# Fitting a nanobody to a strand and a helix of an acetyltransferase

How can one protein surface pair with an exposed strand, cover hydrophobic side chains and accommodate acidic ones, all within a small patch? Polar groups that give up their water need new partners, while nonpolar groups need a close fit. That was the problem posed by this site on a GNAT family acetyltransferase from Actinomycetes. Structures and outcomes alike were inferred by computational prediction, not measured.

The target sequence was: MHLEMTLIDSAAQSARWVQKPFGNTRGFNPNWWVGSAKSPAVWCSVTDAAMGEVARAQVKTRSLVGVAYPTRRVPVGGATEIHLLEVREDLRRGCRGIGRAVVAMLEEAFPGPLLALSLDATSDGFWRRLGWNEHDHEDAAGRRAEGARPPANLFESVRS

The starting binder, a nanobody of 119 residues, was: QVKLQESGGGLVQPGESLTLSCAVSVRNFIARRMGWYRQAPGKQREMVASITISGFRIYLDSVKGRFTVSRDNTKNTVKLQMNSLKPEDTAIYYCNAAINLGGERNQYWGQGTQVTVSS

Predicted starting complex, target first:
């Protein structure tokens, strides 16, 4: 498996207010890969010579995602967040390790630490298997005491 | 200390090729990423291509298929093969290395080499 990452310049998009850095490719969620010029991002395409485009990522380099997580300090100017990460649907089975490889590429491409917000138990498992540090939302204890749905978990890359 | 020395820039016609090279001098070398940035007049500096310590290559979309980044660990160099050059590739090209030194992640830059593609 020989992966390459391509950084897609969002300024090359034709629409000023809406950014659509990718075409509709089978096996990727057609509704995820749209952004706003008011929330700039680095859009990443990952390709394999034999399989073509295998994964996508959106990285925000000035994110405030960690503000509600008291065990995590957000730096001045914001943090680096992996906001979206998707492996092509047909490649998610069989433990190919594409998601792990993409995260490793992102850790090398961007100064750390990286943050990721996990919205469900499946993605929680992914980040935990990578060994990332897990942070509780400031409201998590209160929501658990009330029997409410807990807020999303924040994960932080391990400093090398 | 860390020293980066670029070479290979010049004036070429559209469609021609150039090879940029950068020699990286550092004691106890550990570069997590090496690569090339460029800056055209009136524009911000942008990443063109880089190669990570794991051997993965990262390219700007507009140069993919035309440019190839490589590193030679024997000579401690990073190279950029630039094919099918276009006037829009005209810029000062900077070698960059991301190195963990003294427990900190630092970036180091060369002095830059001019590439001019004149129609």
């Amino acid at each position: 498996m020989h992966l390459e990452m391509t950084l897609i310049d969002s300024a090359a998009q034709s629409a000023r207010w809406v950014q659509k850095p990718f075409g509709n490719t089978r096996g990727f969620n057609p509704n995820w890969w749209v952004g706003s010029a008011k929330s700039p991002a680095v859009w990443c395409s990952v390709t394999d010579a034999a399989m073509g485009e295998v994964a996508r990522a959106q990285v925000k380099t000035r994110s405030l995602v960690g503000v509600a997580y008291p065990t995590r300090r957000v730096p001045v100017g914001g943090a680096t967040e992996i906001h979206l990460l998707e492996v092509r649907e047909d490649l998610r089975r069989g433990c190919r390790g594409i998601g792990r490889a993409v995260v490793a590429m992102l850790e090398e491409a961007f100064p750390g630490p990286l943050l990721a917000l996990s919205l469900d138990a499946t993605s929680d498992g992914f980040w935990r298997r990578l060994g990332w540090n897990e942070h509780d939302h400031e409201d998590a204890a209160g929501r658990r005491a009330e029997g409410a749905r807990p807020p999303a978990n924040l994960f932080e890359s391990v400093r090398s | 200390q860390v020293k980066l020395q670029e070479s290979g820039g010049g004036l070429v016609q559209p469609g021609e090729s150039l090879t940029l090279s950068c020699a990286v001098s550092v004691r106890n070398f550990i570069a997590r990423r090496m690569g090339w940035y460029r800056q055209a007049p009136g524009k911000q500096r942008e990443m063109v291509a880089s190669i990570t310590i794991s051997g993965f290559r990262i390219y700007l979309d507009s140069v993919k298929g035309r440019f190839t980044v490589s590193r030679d660990n024997t000579k401690n160099t990073v190279k950029l093969q630039m094919n099918s050059l276009k006037p829009e590739d005209t810029a000062i090209y900077y070698c960059n290395a991301a190195i963990n030194l003294g427990g900190e992640r630092n970036q180091y830059w060369g002095q830059g080499t001019q590439v001019t593609v004149s129609s």

Numbering here is sequential along each chain and follows no antibody scheme.

In the starting model, the binder's CDR2 ran alongside a target strand. Binder Arg57, Tyr59 and framework Asp61 made backbone hydrogen bonds with the stretch containing target Met5 and Leu7. Binder Thr52, Phe56 and Ile58 rested against the target helix at Glu108, Met105 and Ala109, respectively.

## CDR2 between the strand and the helix

The first mutant changed the binder's Tyr59 to Glu. With this substitution applied, predicted binding was greatly reduced. Tyr59 had lain against target Glu4 while its backbone paired with Met5 and Leu7, and the mutant could not be placed reliably. Exchanging an aromatic ring for a negative charge beside Glu4 plausibly cost packing and added repulsion.

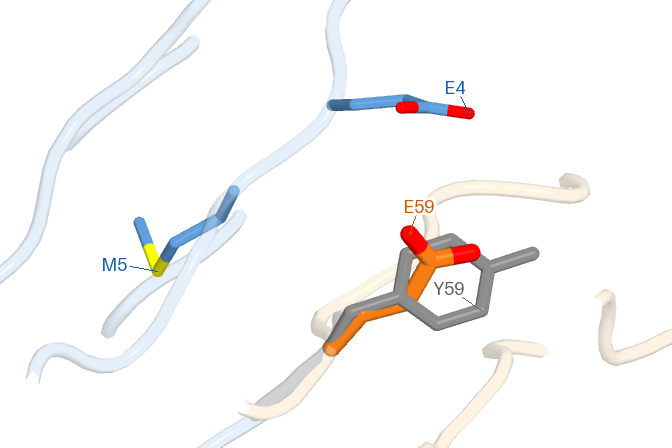
Tyr59 to Glu is laid onto the earlier pose near target Glu4 and Met5, with the old side chain gray, the new one orange and target residues blue. Only one of the repeated predictions is pictured each time, with dashes for its possible hydrogen bonds; a bond that most other predictions lack is treated as absent in the text.

The next mutant combined Arg32 to Asn, in CDR1, with Tyr59 to His. The thing to know about this pair is that it sharply weakened the modelled interaction. Arg32 had only grazed target Glu108 and Ser160, whereas Tyr59 sat on the strand. Histidine offered a smaller, more polar ring, but no dependable pose emerged, and the blame could not be divided.

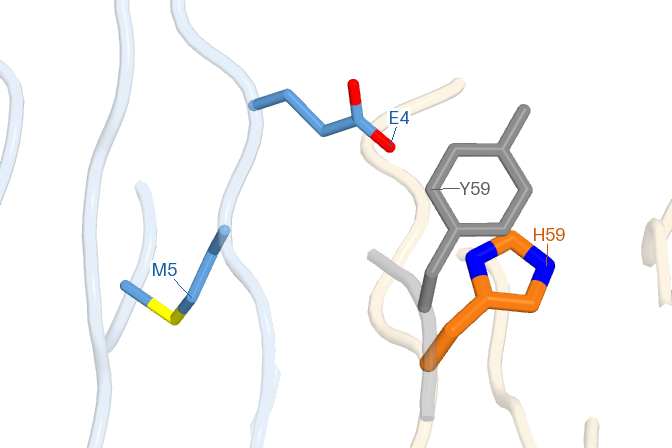
Tyr59 to His is shown beside target Glu4 and Met5.

For Phe56 to Met with Arg57 to Lys, the computed binding call was a large loss. Phe56 had leaned on target Met105, and the backbone of Arg57 had bonded to Met5. The substitutions preserved hydrophobicity and charge, yet left no convincing arrangement. A flexible methionine may have replaced the flat ring poorly, though it was not tested alone.

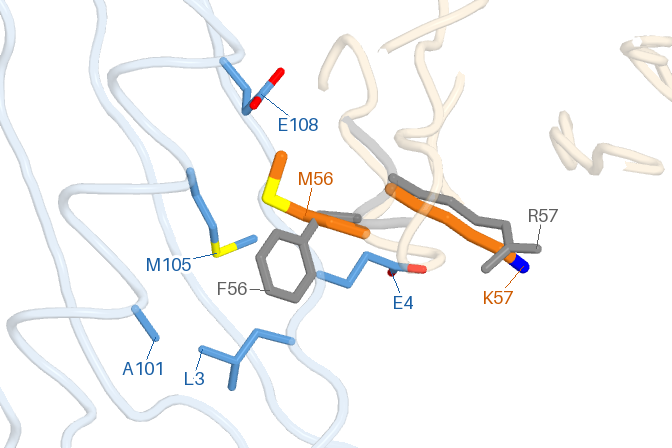
Phe56 to Met and Arg57 to Lys appear with target Leu3, Glu4, Met105 and Glu108.

Then came Arg32 to Ile with Phe56 to Tyr, and the expected effect on affinity was strongly detrimental. One substitution removed a positive charge near target Glu108, and the other added a hydroxyl to the ring touching Met105. Either might explain why the binder's position became uncertain.

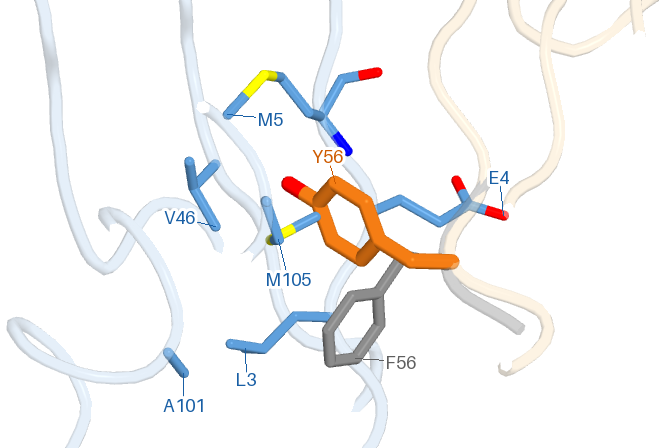
Phe56 to Tyr is laid onto the earlier pose among target Leu3, Met5, Val46, Ala101 and Met105.

Another mutant joined Thr52 to Tyr with Ile53 to Met. Here the substitutions lowered predicted binding steeply. Thr52 had sat against target Glu108, while Ile53 had no lasting contact. Tyrosine may have been too bulky so close to the helix, but there was no trustworthy pose to confirm that. The starting design remained the running best.

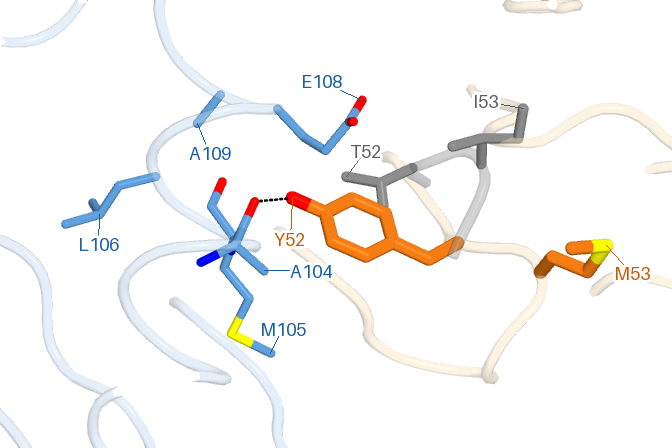
Thr52 to Tyr and Ile53 to Met are shown by target Met105, Glu108 and Ala109.

With Ser54 to Asn applied, also in CDR2, predicted binding was enhanced. Neither side chain touched the target consistently, and the new contacts appeared elsewhere. Binder Arg32 settled against target Glu108, binder Arg33 formed a salt bridge with that glutamate, and the backbone of binder Arg57 bonded to target Leu3. Asparagine may have favored a loop shape that presented its neighbors better. This mutant became the running best.

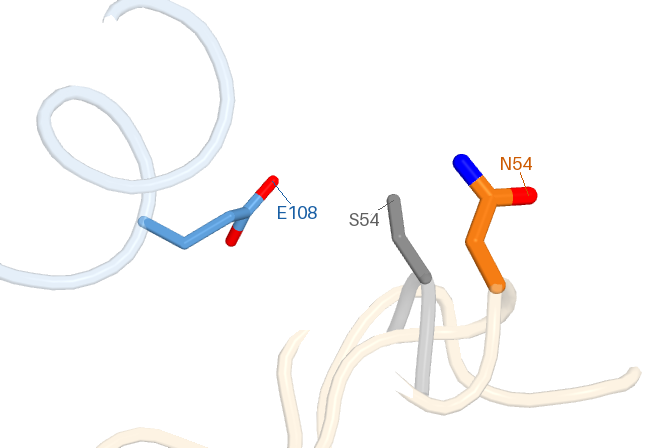
Ser54 to Asn is shown with target Glu108.

On that background, the computed call for Ile58 to Leu was a large loss of binding. Ile58 had nestled among target Met5, Leu7, Met105 and Ala109, bridging strand and helix, and the leucine mutant found no reliable placement. Both side chains are hydrophobic and equal in size, but isoleucine branches nearer the backbone and favors extended strands. Shape probably mattered here.

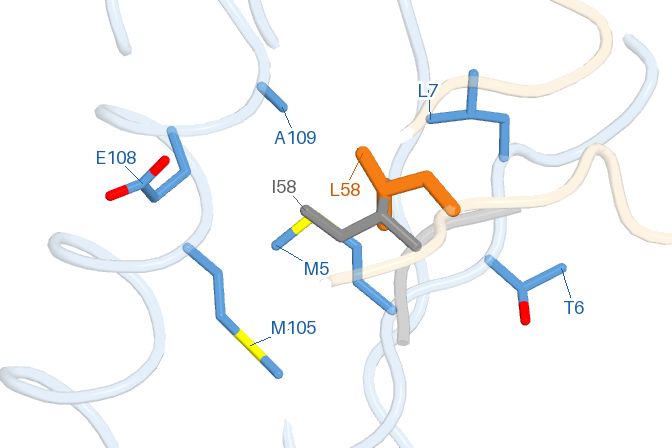
Ile58 to Leu is shown among target Met5, Leu7, Met105 and Ala109.

## CDR1 and the target's glutamates

The thing to know about Arg33 to Thr is that it left the modelled interaction about the same. Arginine had lain against target Glu108, forming a salt bridge and a hydrogen bond to its backbone. Threonine still hydrogen-bonded to Glu108, suggesting that a small neutral partner could serve as well. The substitution was not kept.

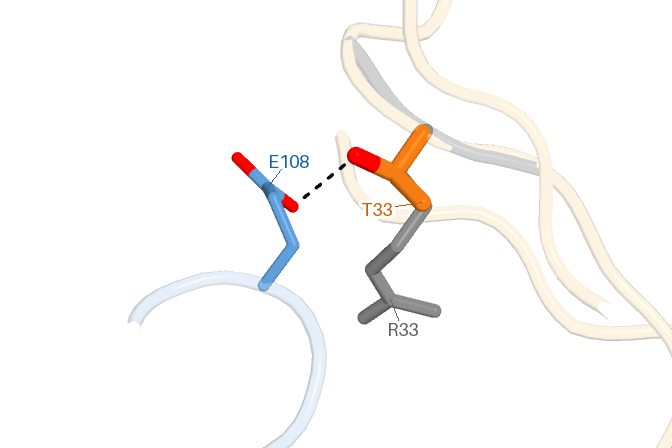
Arg33 to Thr is shown beside target Glu108.

Next door, the expected effect of Arg32 to Gly on affinity was detrimental. Arg32 had provided both packing and a salt bridge to target Glu108, and glycine provided neither. Binder Arg105 also came close to target Arg159, bringing like charges together. Both changes could have contributed, and Arg32 stayed.

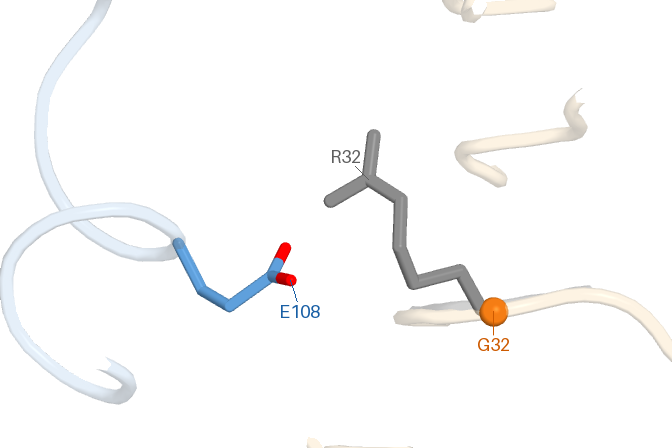
Arg32 to Gly is shown near target Glu108.

The following mutant paired Arg33 to Gly with Arg57 to Phe. Here the substitutions raised predicted binding. Gly33 hydrogen-bonded to target Glu108 through its own backbone. Phe57 gave up arginine's hydrogen bond to target His2, but kept the backbone pairing with Leu3 and Met5 and laid its ring against Glu4.

Elsewhere, binder Tyr37 bonded to the backbone of target Ala109, binder Met47 met target Leu7, and binder Phe56 reached target Met1, while binder Lys64 lost its packing against target Thr6. The binder may have settled more closely, although neither substitution could be credited alone. Both joined Asn54 in the running best.

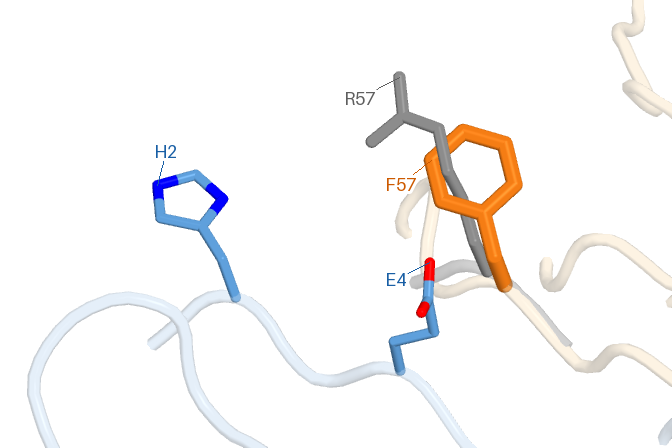
Arg57 to Phe is shown with target His2 and Glu4.

## From the end of the helix back to the strand

With Asn96 to Leu applied at the base of CDR3, modelled binding was enhanced. Asparagine had just brushed target Ala109, and leucine lightly touched Pro111 as well. Binder Gln107 also gained a hydrogen bond to the backbone of target Gly112. A nonpolar side chain plausibly suited the alanine and proline, though such light contact explained little by itself. Leu96 was carried forward.

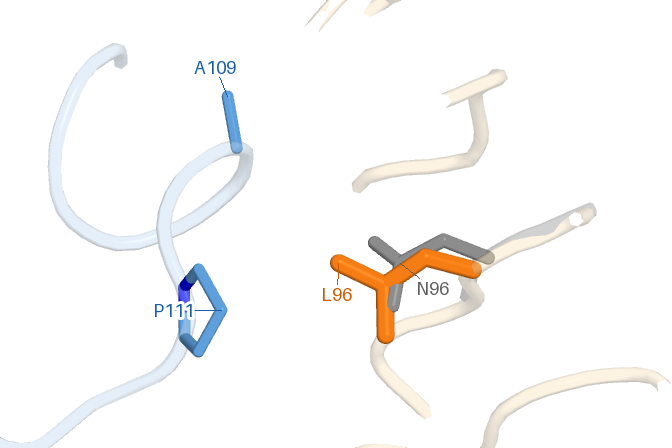
Asn96 to Leu is shown near target Ala109 and Pro111.

For Thr52 to Tyr with Tyr59 to Val, the predicted binding call was a large loss. The binder adopted a different pose. Thr52 had touched target Met105 and Glu108, whereas Tyr52 lay against Leu7 and Ala109. Val59 no longer held the strand at target Met5 and Leu7. Crowding at position 52 would fit both mutants that placed tyrosine there, but each carried a second substitution.

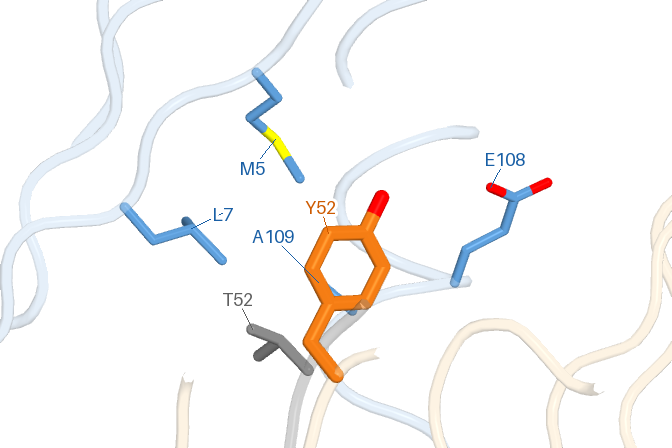
Thr52 to Tyr is shown with the old binder laid onto the new pose, near target Met5, Leu7, Glu108 and Ala109.

The expected effect on affinity of the binder's Gln107 to Ile, in CDR3, was detrimental. Glutamine had hydrogen-bonded to the backbone of target Phe110 and Gly112 while resting on Pro111. Isoleucine, lacking the amide, kept no stable contact. Binder Phe57 and Tyr59 gained contacts with target Leu3 and Glu4, respectively, but apparently not enough to compensate.

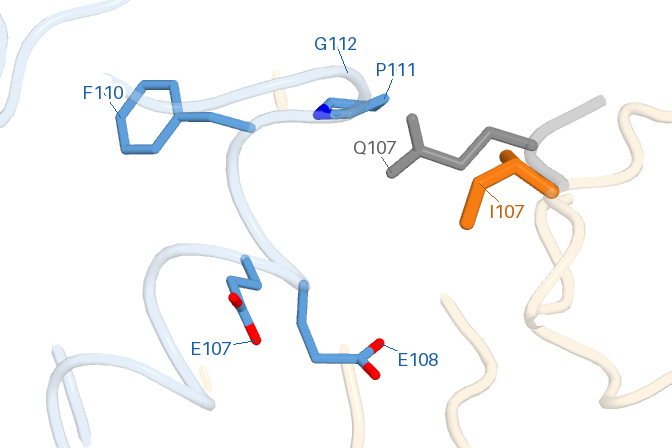
Gln107 to Ile is shown beside target Phe110, Pro111 and Gly112.

The thing to know about Phe57 to Val is that it left the computed interaction essentially alone. Valine preserved the backbone bond with target Met5 and touched Glu4. The position seemed to work mainly through its backbone, with no need for a ring. The running best retained Phe57.

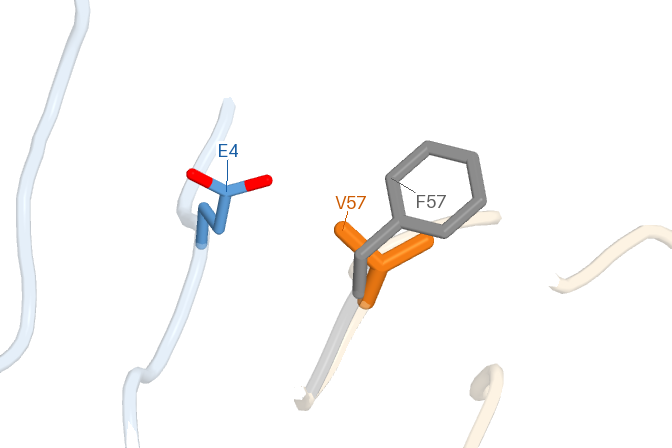
Phe57 to Val is shown beside target Glu4.

## The CDR1 and CDR2 flanks

Arg32 to Asn was then tried by itself. Here the substitution lowered predicted binding greatly. Arginine had rested against target Glu108, and the shorter, neutral asparagine had no persistent contact. Binder Gly33 also lost its bond to that glutamate, while binder Met47 and Thr52 lost their packing on target Phe110 and Met105. Despite gains at binder positions 57 to 59, the hold on the helix appeared to loosen.

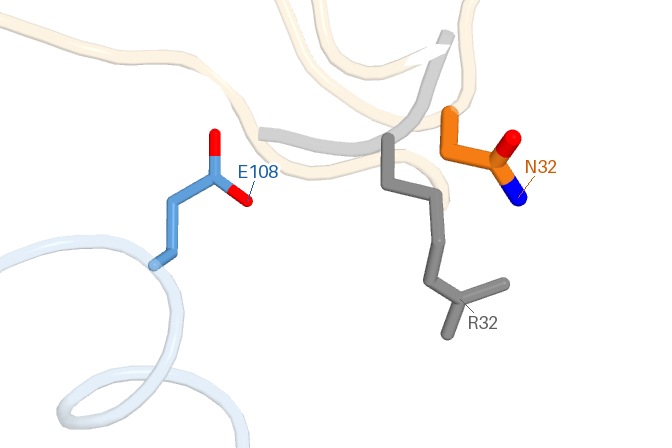
Arg32 to Asn is shown with target Glu108.

For Phe56 to Tyr alone, the expected effect on affinity was detrimental. Phenylalanine had contacted target Met1, His2, Leu3 and Met105, and tyrosine kept only Leu3 and Met105. The losses and gains elsewhere matched those of the preceding mutant. The added hydroxyl was presumably awkward in these largely nonpolar surroundings and may have nudged the binder aside.

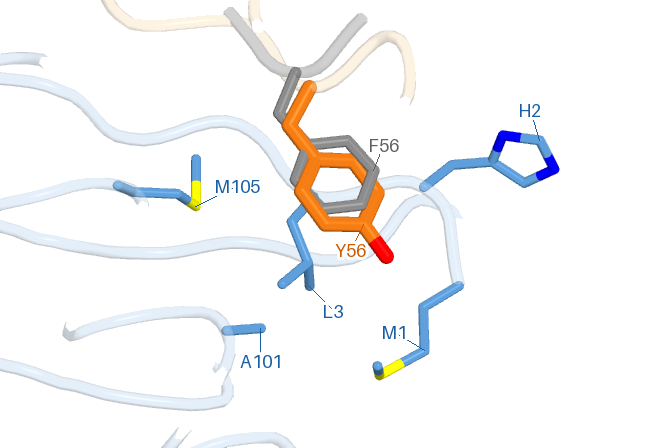
Phe56 to Tyr is shown among target Met1, His2, Leu3, Ala101 and Met105.

For Ala31 to Pro with Phe57 to Arg, the computed binding call was no appreciable change. Neither residue at CDR1 position 31 engaged the target steadily, and the restored Arg57 kept the backbone bond to target Met5. Binder Tyr59 gained packing on target Glu4, binder Asp61 shifted its packing from target Thr6 to Leu7, and binder Gln107 lost its bond to target Phe110. These exchanges apparently balanced, and neither substitution was kept.

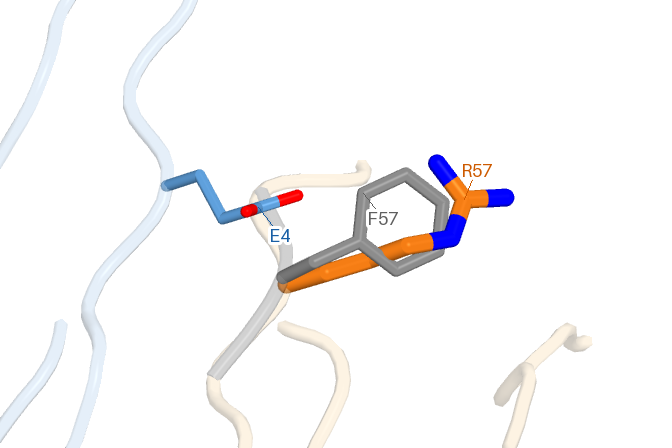
Phe57 to Arg is shown near target Glu4.

## The interface as a whole

The overall best design carried Arg33 to Gly, Ser54 to Asn, Arg57 to Phe and Asn96 to Leu. Its interface was modelled with confidence, and its predicted binding was far better than that of the start.

Its sequence was: QVKLQESGGGLVQPGESLTLSCAVSVRNFIARGMGWYRQAPGKQREMVASITINGFFIYLDSVKGRFTVSRDNTKNTVKLQMNSLKPEDTAIYYCLAAINLGGERNQYWGQGTQVTVSS

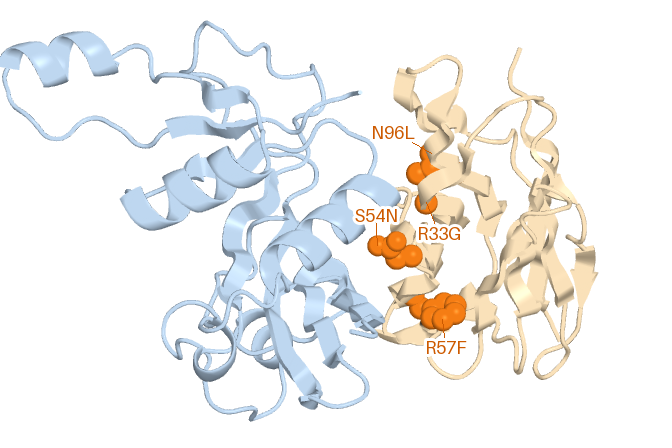
The final complex is shown with the target pale blue, the binder pale orange and side chains that differ from the start as orange spheres.

So what did this target want? The predictions favored backbone pairing from binder positions 57, 59 and 61 to the target strand at Met5 and Leu7. Position 57 accepted phenylalanine, valine or arginine, whereas every mutant that replaced Tyr59 fared much worse. Beside that pairing, they favored closely fitted hydrophobic side chains, with binder Phe56 and Ile58 spanning the strand and target Met105.

Around target Glu108, they favored a long, positive Arg32 on the binder and allowed a small hydrogen-bonding residue at position 33. Binder Asn54 seemed to help indirectly. Where the target helix ended, they favored the binder's nonpolar Leu96 and the amide of its Gln107, which reached the target backbone.

The predictions argued against an acid at binder position 59, a short neutral residue at 32, a hydrophobic replacement at 107 and, less certainly, bulk at 52. Even conservative substitutions were costly at the hydrophobic contacts, where an extra hydroxyl at 56 or a shifted branch at 58 was enough to lower predicted binding.